# Substitutions in a minibinder against a Trueperella OB-fold domain

The target was an OB-fold nucleic acid binding domain from Trueperella.

Target sequence: MREKSVLTGAVRAITYPGVGTPARLHIRLQTARGIISLIFLSRETIECIDIGSQLTVTGTLTTHRAIPTMFNPSYVVEDSHEQQQ

Starting binder sequence: SKEVNRALEDAIMLFGVEIKDVDDELEESKSKKKRKRLRQERKDIIALRKFLKFVLKSKLSDREKRKLIRRAARFARRKLSKQRAGNLAIVLN

Backbone model:
């Protein structure tokens, strides 16, 4: 049974898919435990998230390219609707 | 159904990412043995991706699609690295 992890951190980088590459969105999240990768498969964009956004993510923590990674995590942007991107 | 087809779509995309990962490793590797292993793994990932694309587009029932997905996962556990097979299992769930 795979356990879900809940992590909170700030977005440090957003990498969009390039021409001719798989449609996926890669986010680097700086957490208290270090940088993790969030990979959203079959997505090219994600609204309301910019560099510096605070996210709480929930998903199975695994490894991809030697970096702790969540595939298709659920997420909540911690800032209120008055916070602007 | 949406759930089975979404899992198939995500697995297909994961394999797309992994083909690029293998291509990057091949570009950096100078070892004949490692390059041979990587080329074989690339072939296996491509075959799995094509198979899952076929399953996605089929008119098979969800039950039959799940059977074929489990067979693909077993093949991946035998042929791909432990990490890649594990990540496939995560994405399929």
């Amino acid at each position: 049974m795979r356990e879900k992890s809940v992590l909170t951190g700030a977005v440090r980088a957003i990498t969009y898919p390039g021409v001719g590459t798989p449609a996926r969105l890669h986010i680097r999240l700086q957490t208290a435990r270090g940088i993790i990768s969030l990979i959203f498969l079959s997505r090219e964009t994600i609204e309301c998230i910019d560099i510096g956004s605070q996210l709480t993510v929930t998903g199975t923590l695994t490894t991809h390219r030697a970096i702790p990674t969540m595939f298709n995590p659920s997420y909540v942007v911690e800032d209120s609707h008055e916070q602007q991107q | 159904s949406k759930e089975v087809n979404r899992a198939l779509e995500d697995a297909i995309m994961l394999f797309g990412v992994e083909i690029k990962d293998v291509d990057d490793e091949l570009e950096e590797s100078k070892s004949k043995k490692k390059r041979k292993r990587l080329r074989q793994e690339r072939k296996d990932i491509i075959a799995l991706r094509k198979f899952l694309k076929f399953v996605l587009k089929s008119k098979l029932s969800d039950r039959e699609k799940r059977k074929l997905i489990r067979r693909a996962a077993r093949f991946a556990r035998r042929k791909l690295s432990k990490q890649r097979a594990g990540n496939l299992a995560i994405v399929l769930n």

All structures and binding outcomes described here were computed predictions, not measurements.

## Trial 1: L to R at position 14, N to L at position 87

Binder L14 lay against target F71, as did binder N87, which also hydrogen-bonded to target T62 and the T63 backbone. The variant was predicted to bind far worse than the starting design. It could not be placed reliably, perhaps because charge had replaced a hydrophobic contact and leucine could not supply hydrogen bonds.

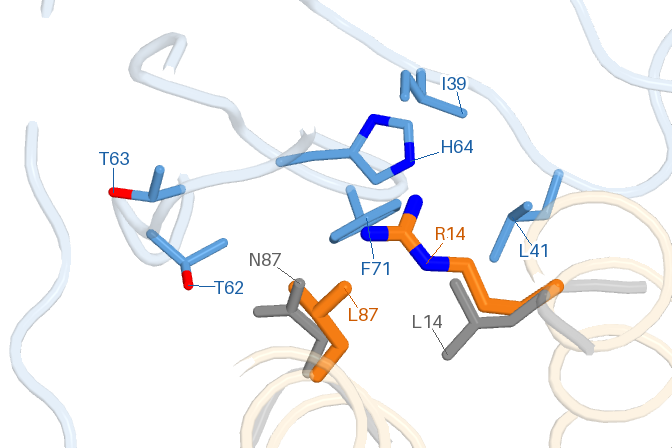
Positions 14 (L to R) and 87 (N to L) on the earlier pose, with old side chains gray, new ones orange, and target residues, including T62, T63 and F71, blue. Here and below, any dashes link polar atoms that lie close in one sampled model; the text goes by what most predictions agree on, which may be fewer bonds.

## Trial 2: L to E at position 14, V to T at position 91

Binder L14 and V91 both touched target F71, and V91 also reached L41. The predicted effect was strongly negative. No dependable pose emerged; this hydrophobic patch probably suited polar side chains poorly.

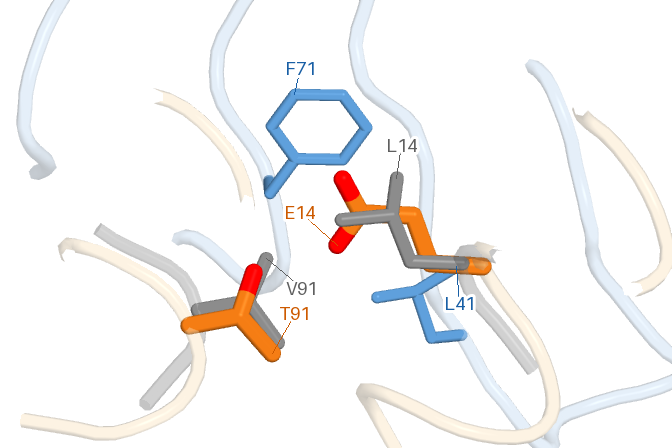
Positions 14 (L to E) and 91 (V to T) on the earlier pose, beside target L41 and F71.

## Trial 3: N to Y at position 87, N to W at position 93

Binder N87 bonded to target T62 and T63, whereas N93 had no lasting contact. This variant was a much poorer predicted binder. Its placement was uncertain, but tyrosine may have been too bulky to reproduce the asparagine's bonds.

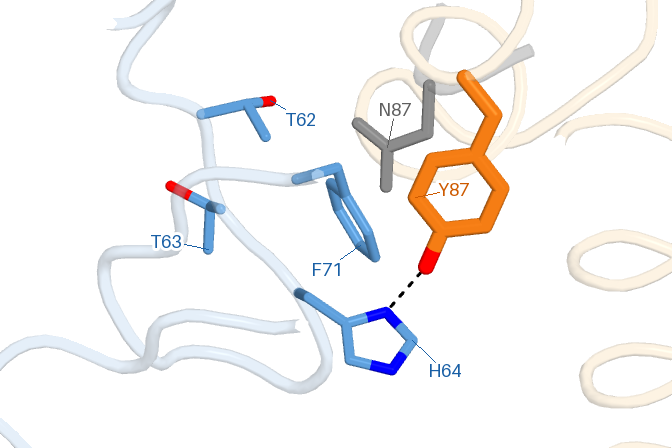
N to Y at position 87, near target T62, T63 and F71.

## Trial 4: D to W at position 24, I to Q at position 90

Binder D24 formed a salt bridge with target R65, and I90 rested against R2, T60 and T62. Predicted binding became far worse. Without a reliable pose, either the lost charge or the lost hydrophobic side chain could have been responsible.

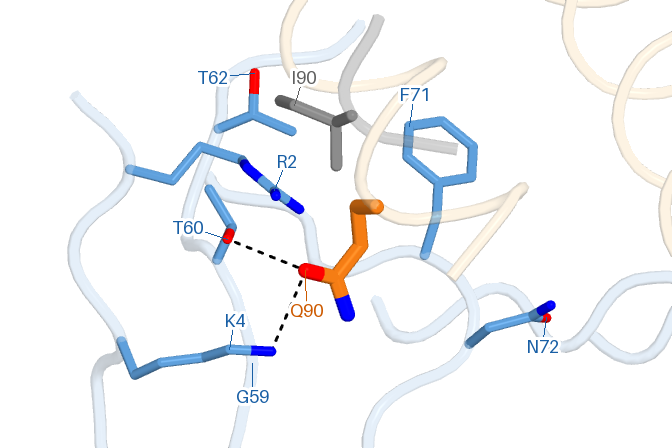
I to Q at position 90, near target R2, T60 and T62.

## Trial 5: D to S at position 10, Q to S at position 83

Binder D10 touched target L41 and hydrogen-bonded to N72, while Q83 bonded to T62 and the T63 backbone. The predicted effect was negative. S10 kept the aspartate's contacts, but S83 lost hold of the target, suggesting that serine was too short there.

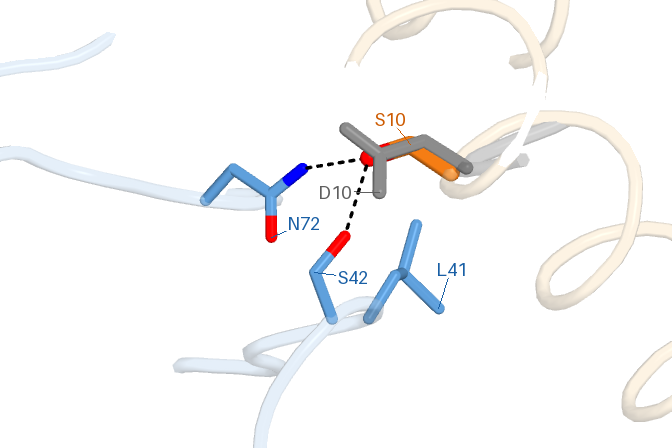
D to S at position 10, beside target L41, S42 and N72.

## Trial 6: L to F at position 14, A to W at position 89

Binder L14 contacted target F71, and A89 only grazed R2. The variant was predicted to bind better and became the working design. F14 retained F71, and W89 settled against R2. Binder M13 additionally reached target S42, and binder E18 gained a hydrogen bond to H64. Either new ring may have helped by covering more surface.

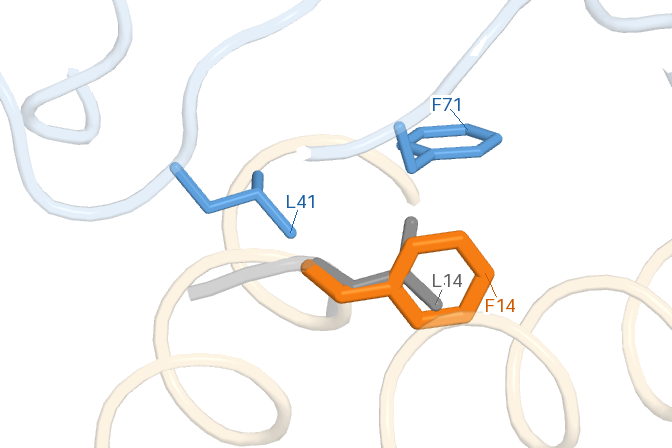
L to F at position 14, beside target L41 and F71.

## Trial 7: M to A at position 13, D to Y at position 21

Binder M13 touched target P22, A23, L41 and S42; D21 hydrogen-bonded to H64 and formed a salt bridge with R65. The result was a better predicted binder, and both substitutions were carried forward. A13 kept only L41, while Y21 lay against H64 and R65. Its ring may have more than compensated for the lost polar bonds.

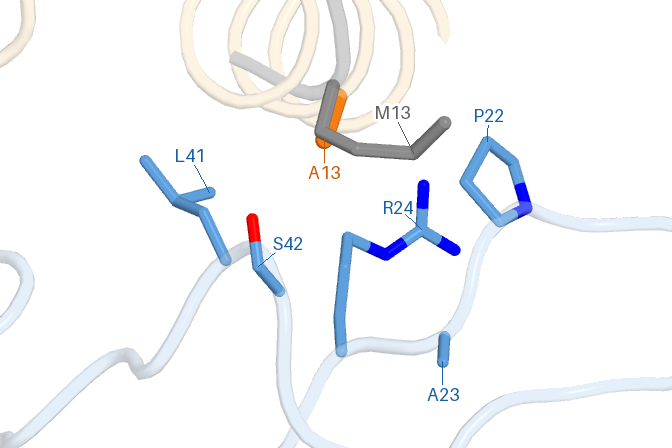
M to A at position 13, near target P22, A23, L41 and S42.

## Trial 8: A to S at position 7, G to K at position 86

Neither binder residue had a persistent target contact. The predicted effect was positive, and both substitutions entered the working design. S7 made no steady contact and K86 merely brushed target T62, so the contacts did not explain the gain.

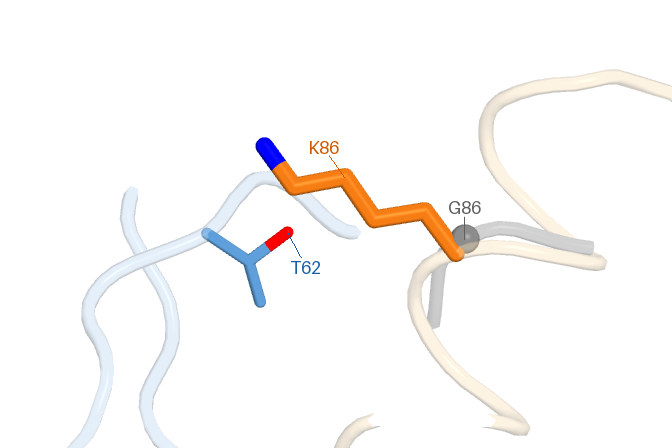
G to K at position 86, near target T62.

## Trial 9: V to N at position 17, Q to Y at position 83

Binder V17 leaned on target R24, and Q83 bonded to T62 and T63. The pair was predicted to bind far worse than the working design. N17 instead bonded to the target's A23 backbone, Y83 scarcely reached T63, and binder E9 lost a backbone hydrogen bond with target S42. As with serine, losing the glutamine's bonds probably contributed.

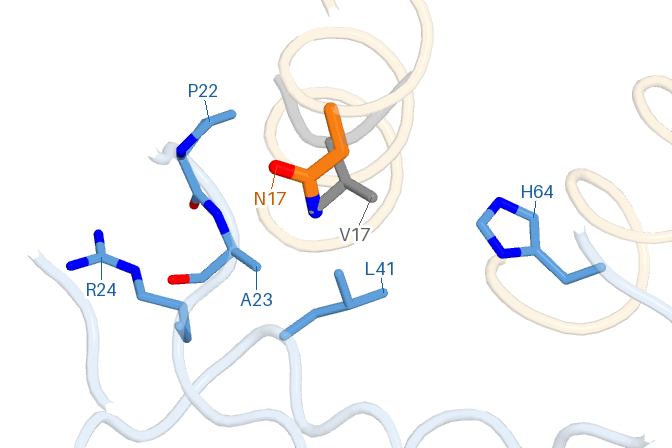
V to N at position 17, near target P22, A23 and R24.

## Trial 10: R to K at position 66, N to Q at position 87

Binder R66 had no steady target contact; N87 engaged target T62, T63 and F71. A much poorer predicted binder resulted. K66 remained uninvolved. Q87 kept the T63 bond and F71 contact and reached H64, but binder positions 83 and 87 both lost their bonds to T62, and D24 lost its salt bridge. The longer amide seemingly disturbed a precise fit.

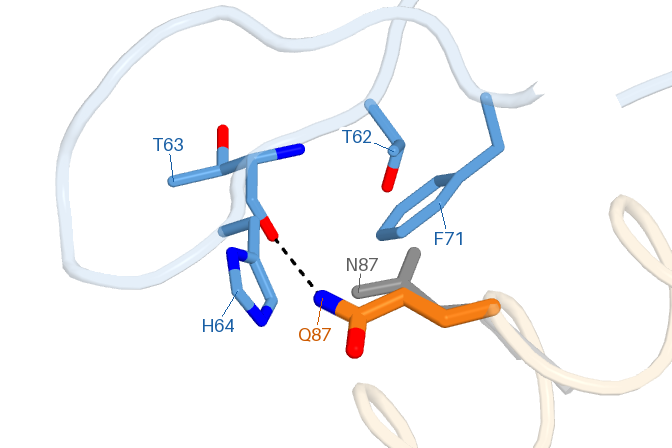
N to Q at position 87, among target T62, T63, H64 and F71.

## Trial 11: E to D at position 18, Y to V at position 21

Binder E18 hydrogen-bonded to target H64, and Y21 covered H64 and R65. The predicted effect was large and negative. The pose was unresolved, although both shorter side chains might have fallen short of their partners.

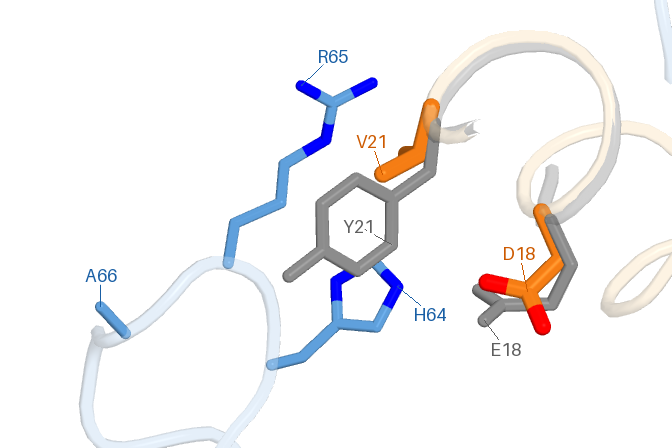
Positions 18 (E to D) and 21 (Y to V) on the earlier pose, near target H64 and R65.

## Trial 12: E to G at position 9, D to Q at position 10

Binder E9 shared a backbone hydrogen bond with target S42; D10 by then bonded to both S42 and N72 and touched L41. This variant was predicted to bind worse. Q10 kept its hydrogen bonds, but G9 disengaged, and binder positions 10 and 14 lost contact with L41. Glycine may have loosened the helix.

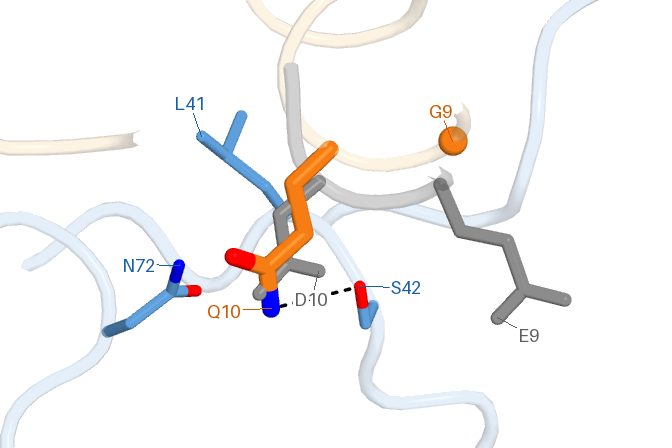
Positions 9 (E to G) and 10 (D to Q), beside target L41, S42 and N72.

## Trial 13: K to L at position 20, I to V at position 90

Binder K20 lightly touched target R65, and I90 sat against T60 and T62. Together the substitutions gave a far poorer predicted binder. L20 just reached target P22, while V90 kept T60 but exchanged T62 for F71. Valine possibly filled the site less well.

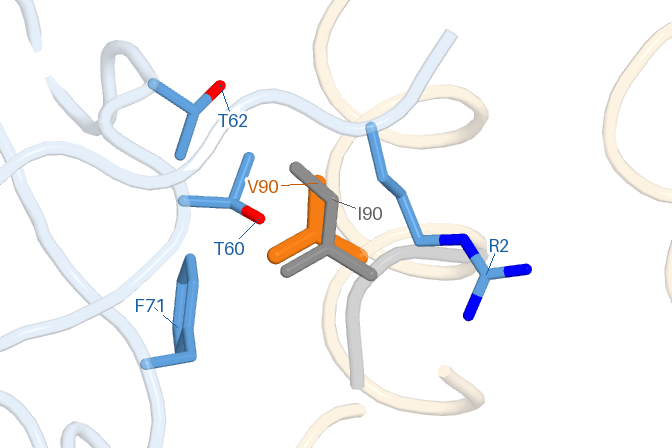
I to V at position 90, near target T60, T62 and F71.

## Trial 14: D to E at position 24, N to L at position 87

Binder D24 paired with target R65, and N87 bonded to T62 and T63. The predicted effect was sharply negative. E24 preserved the salt bridge, but L87 touched T62 and H64 without hydrogen bonding, and binder Q83 lost its T62 bond. This pointed to the missing asparagine as the likelier cause.

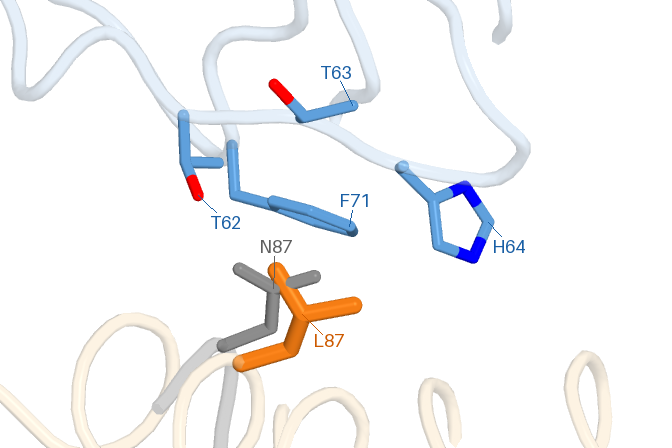
N to L at position 87, among target T62, T63, H64 and F71.

## Trial 15: D to I at position 10, Y to D at position 21

Binder D10 bonded to target S42 and N72, and Y21 lay along H64 and R65. The variant was a poorer predicted binder. I10 kept only the L41 contact, and binder E9 lost its S42 bond. D21 recovered its original interactions, while binder A13 reached S42 and E28 paired with R65. These gains apparently did not offset the lost hydrogen bonds and ring.

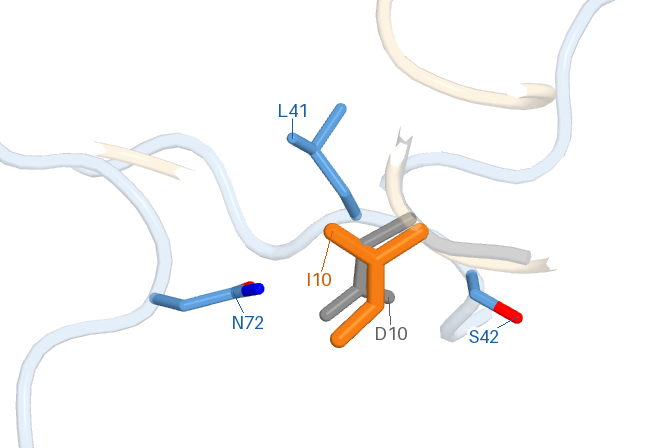
D to I at position 10, beside target L41, S42 and N72.

## Trial 16: Y to K at position 21, N to H at position 87

Binder Y21 contacted target H64 and R65, while N87 held T62 and T63. The pair was predicted to bind much worse. No trustworthy pose was obtained; lysine may have repelled R65, and histidine may have fitted the asparagine's site badly.

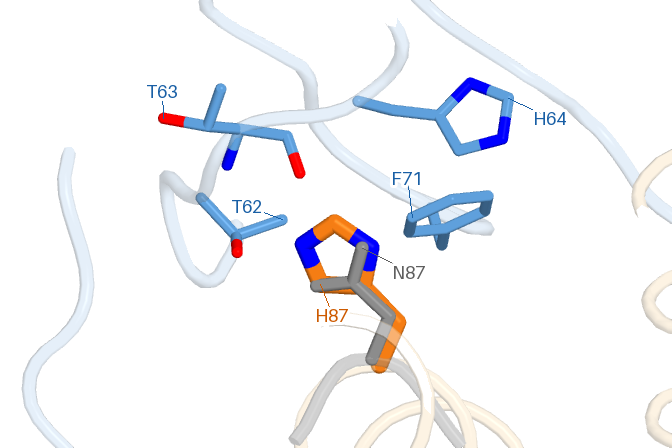
N to H at position 87 on the earlier pose, near target T62, T63, H64 and F71.

## The final design and the target's preferences

The best design came from trial 8 and carried S7, A13, F14, Y21, K86 and W89. It had a confidently modelled interface and was predicted to bind far better than the starting design.

Final binder sequence: SKEVNRSLEDAIAFFGVEIKYVDDELEESKSKKKRKRLRQERKDIIALRKFLKFVLKSKLSDREKRKLIRRAARFARRKLSKQRAKNLWIVLN

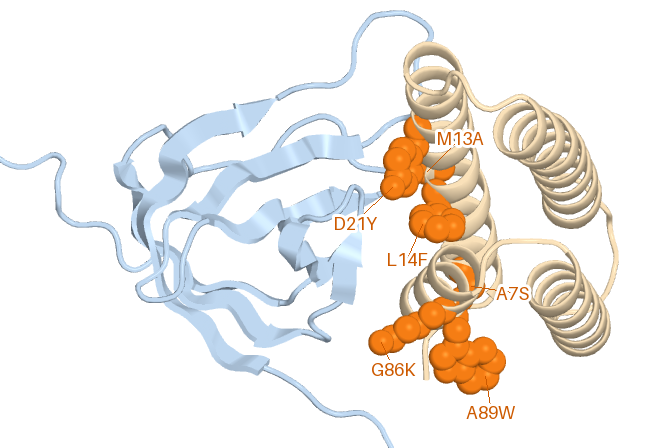
The final complex, with the target pale blue, the binder pale orange and substituted side chains as orange spheres.

The binder's first and fourth helices carried the interface. Because substitutions came in pairs, individual preferences remained inferences. The predictions favored hydrophobic binder residues, F14 and V91, against target L41 and F71, with a small A13 alongside, V17 against R24, and I90 against T60 and T62. They also favored binder N87 and Q83 bonding to target T62 and the T63 backbone, and a hydrogen-bonding residue such as D10 facing S42 and N72. Around target H64 and R65, the preferred binder combination was E18, an aromatic Y21 and an acidic residue at position 24.

The predictions argued against charge at binder position 14, shorter side chains at positions 18, 83 and 90, and above all replacing N87: every variant that did so was predicted to bind far worse.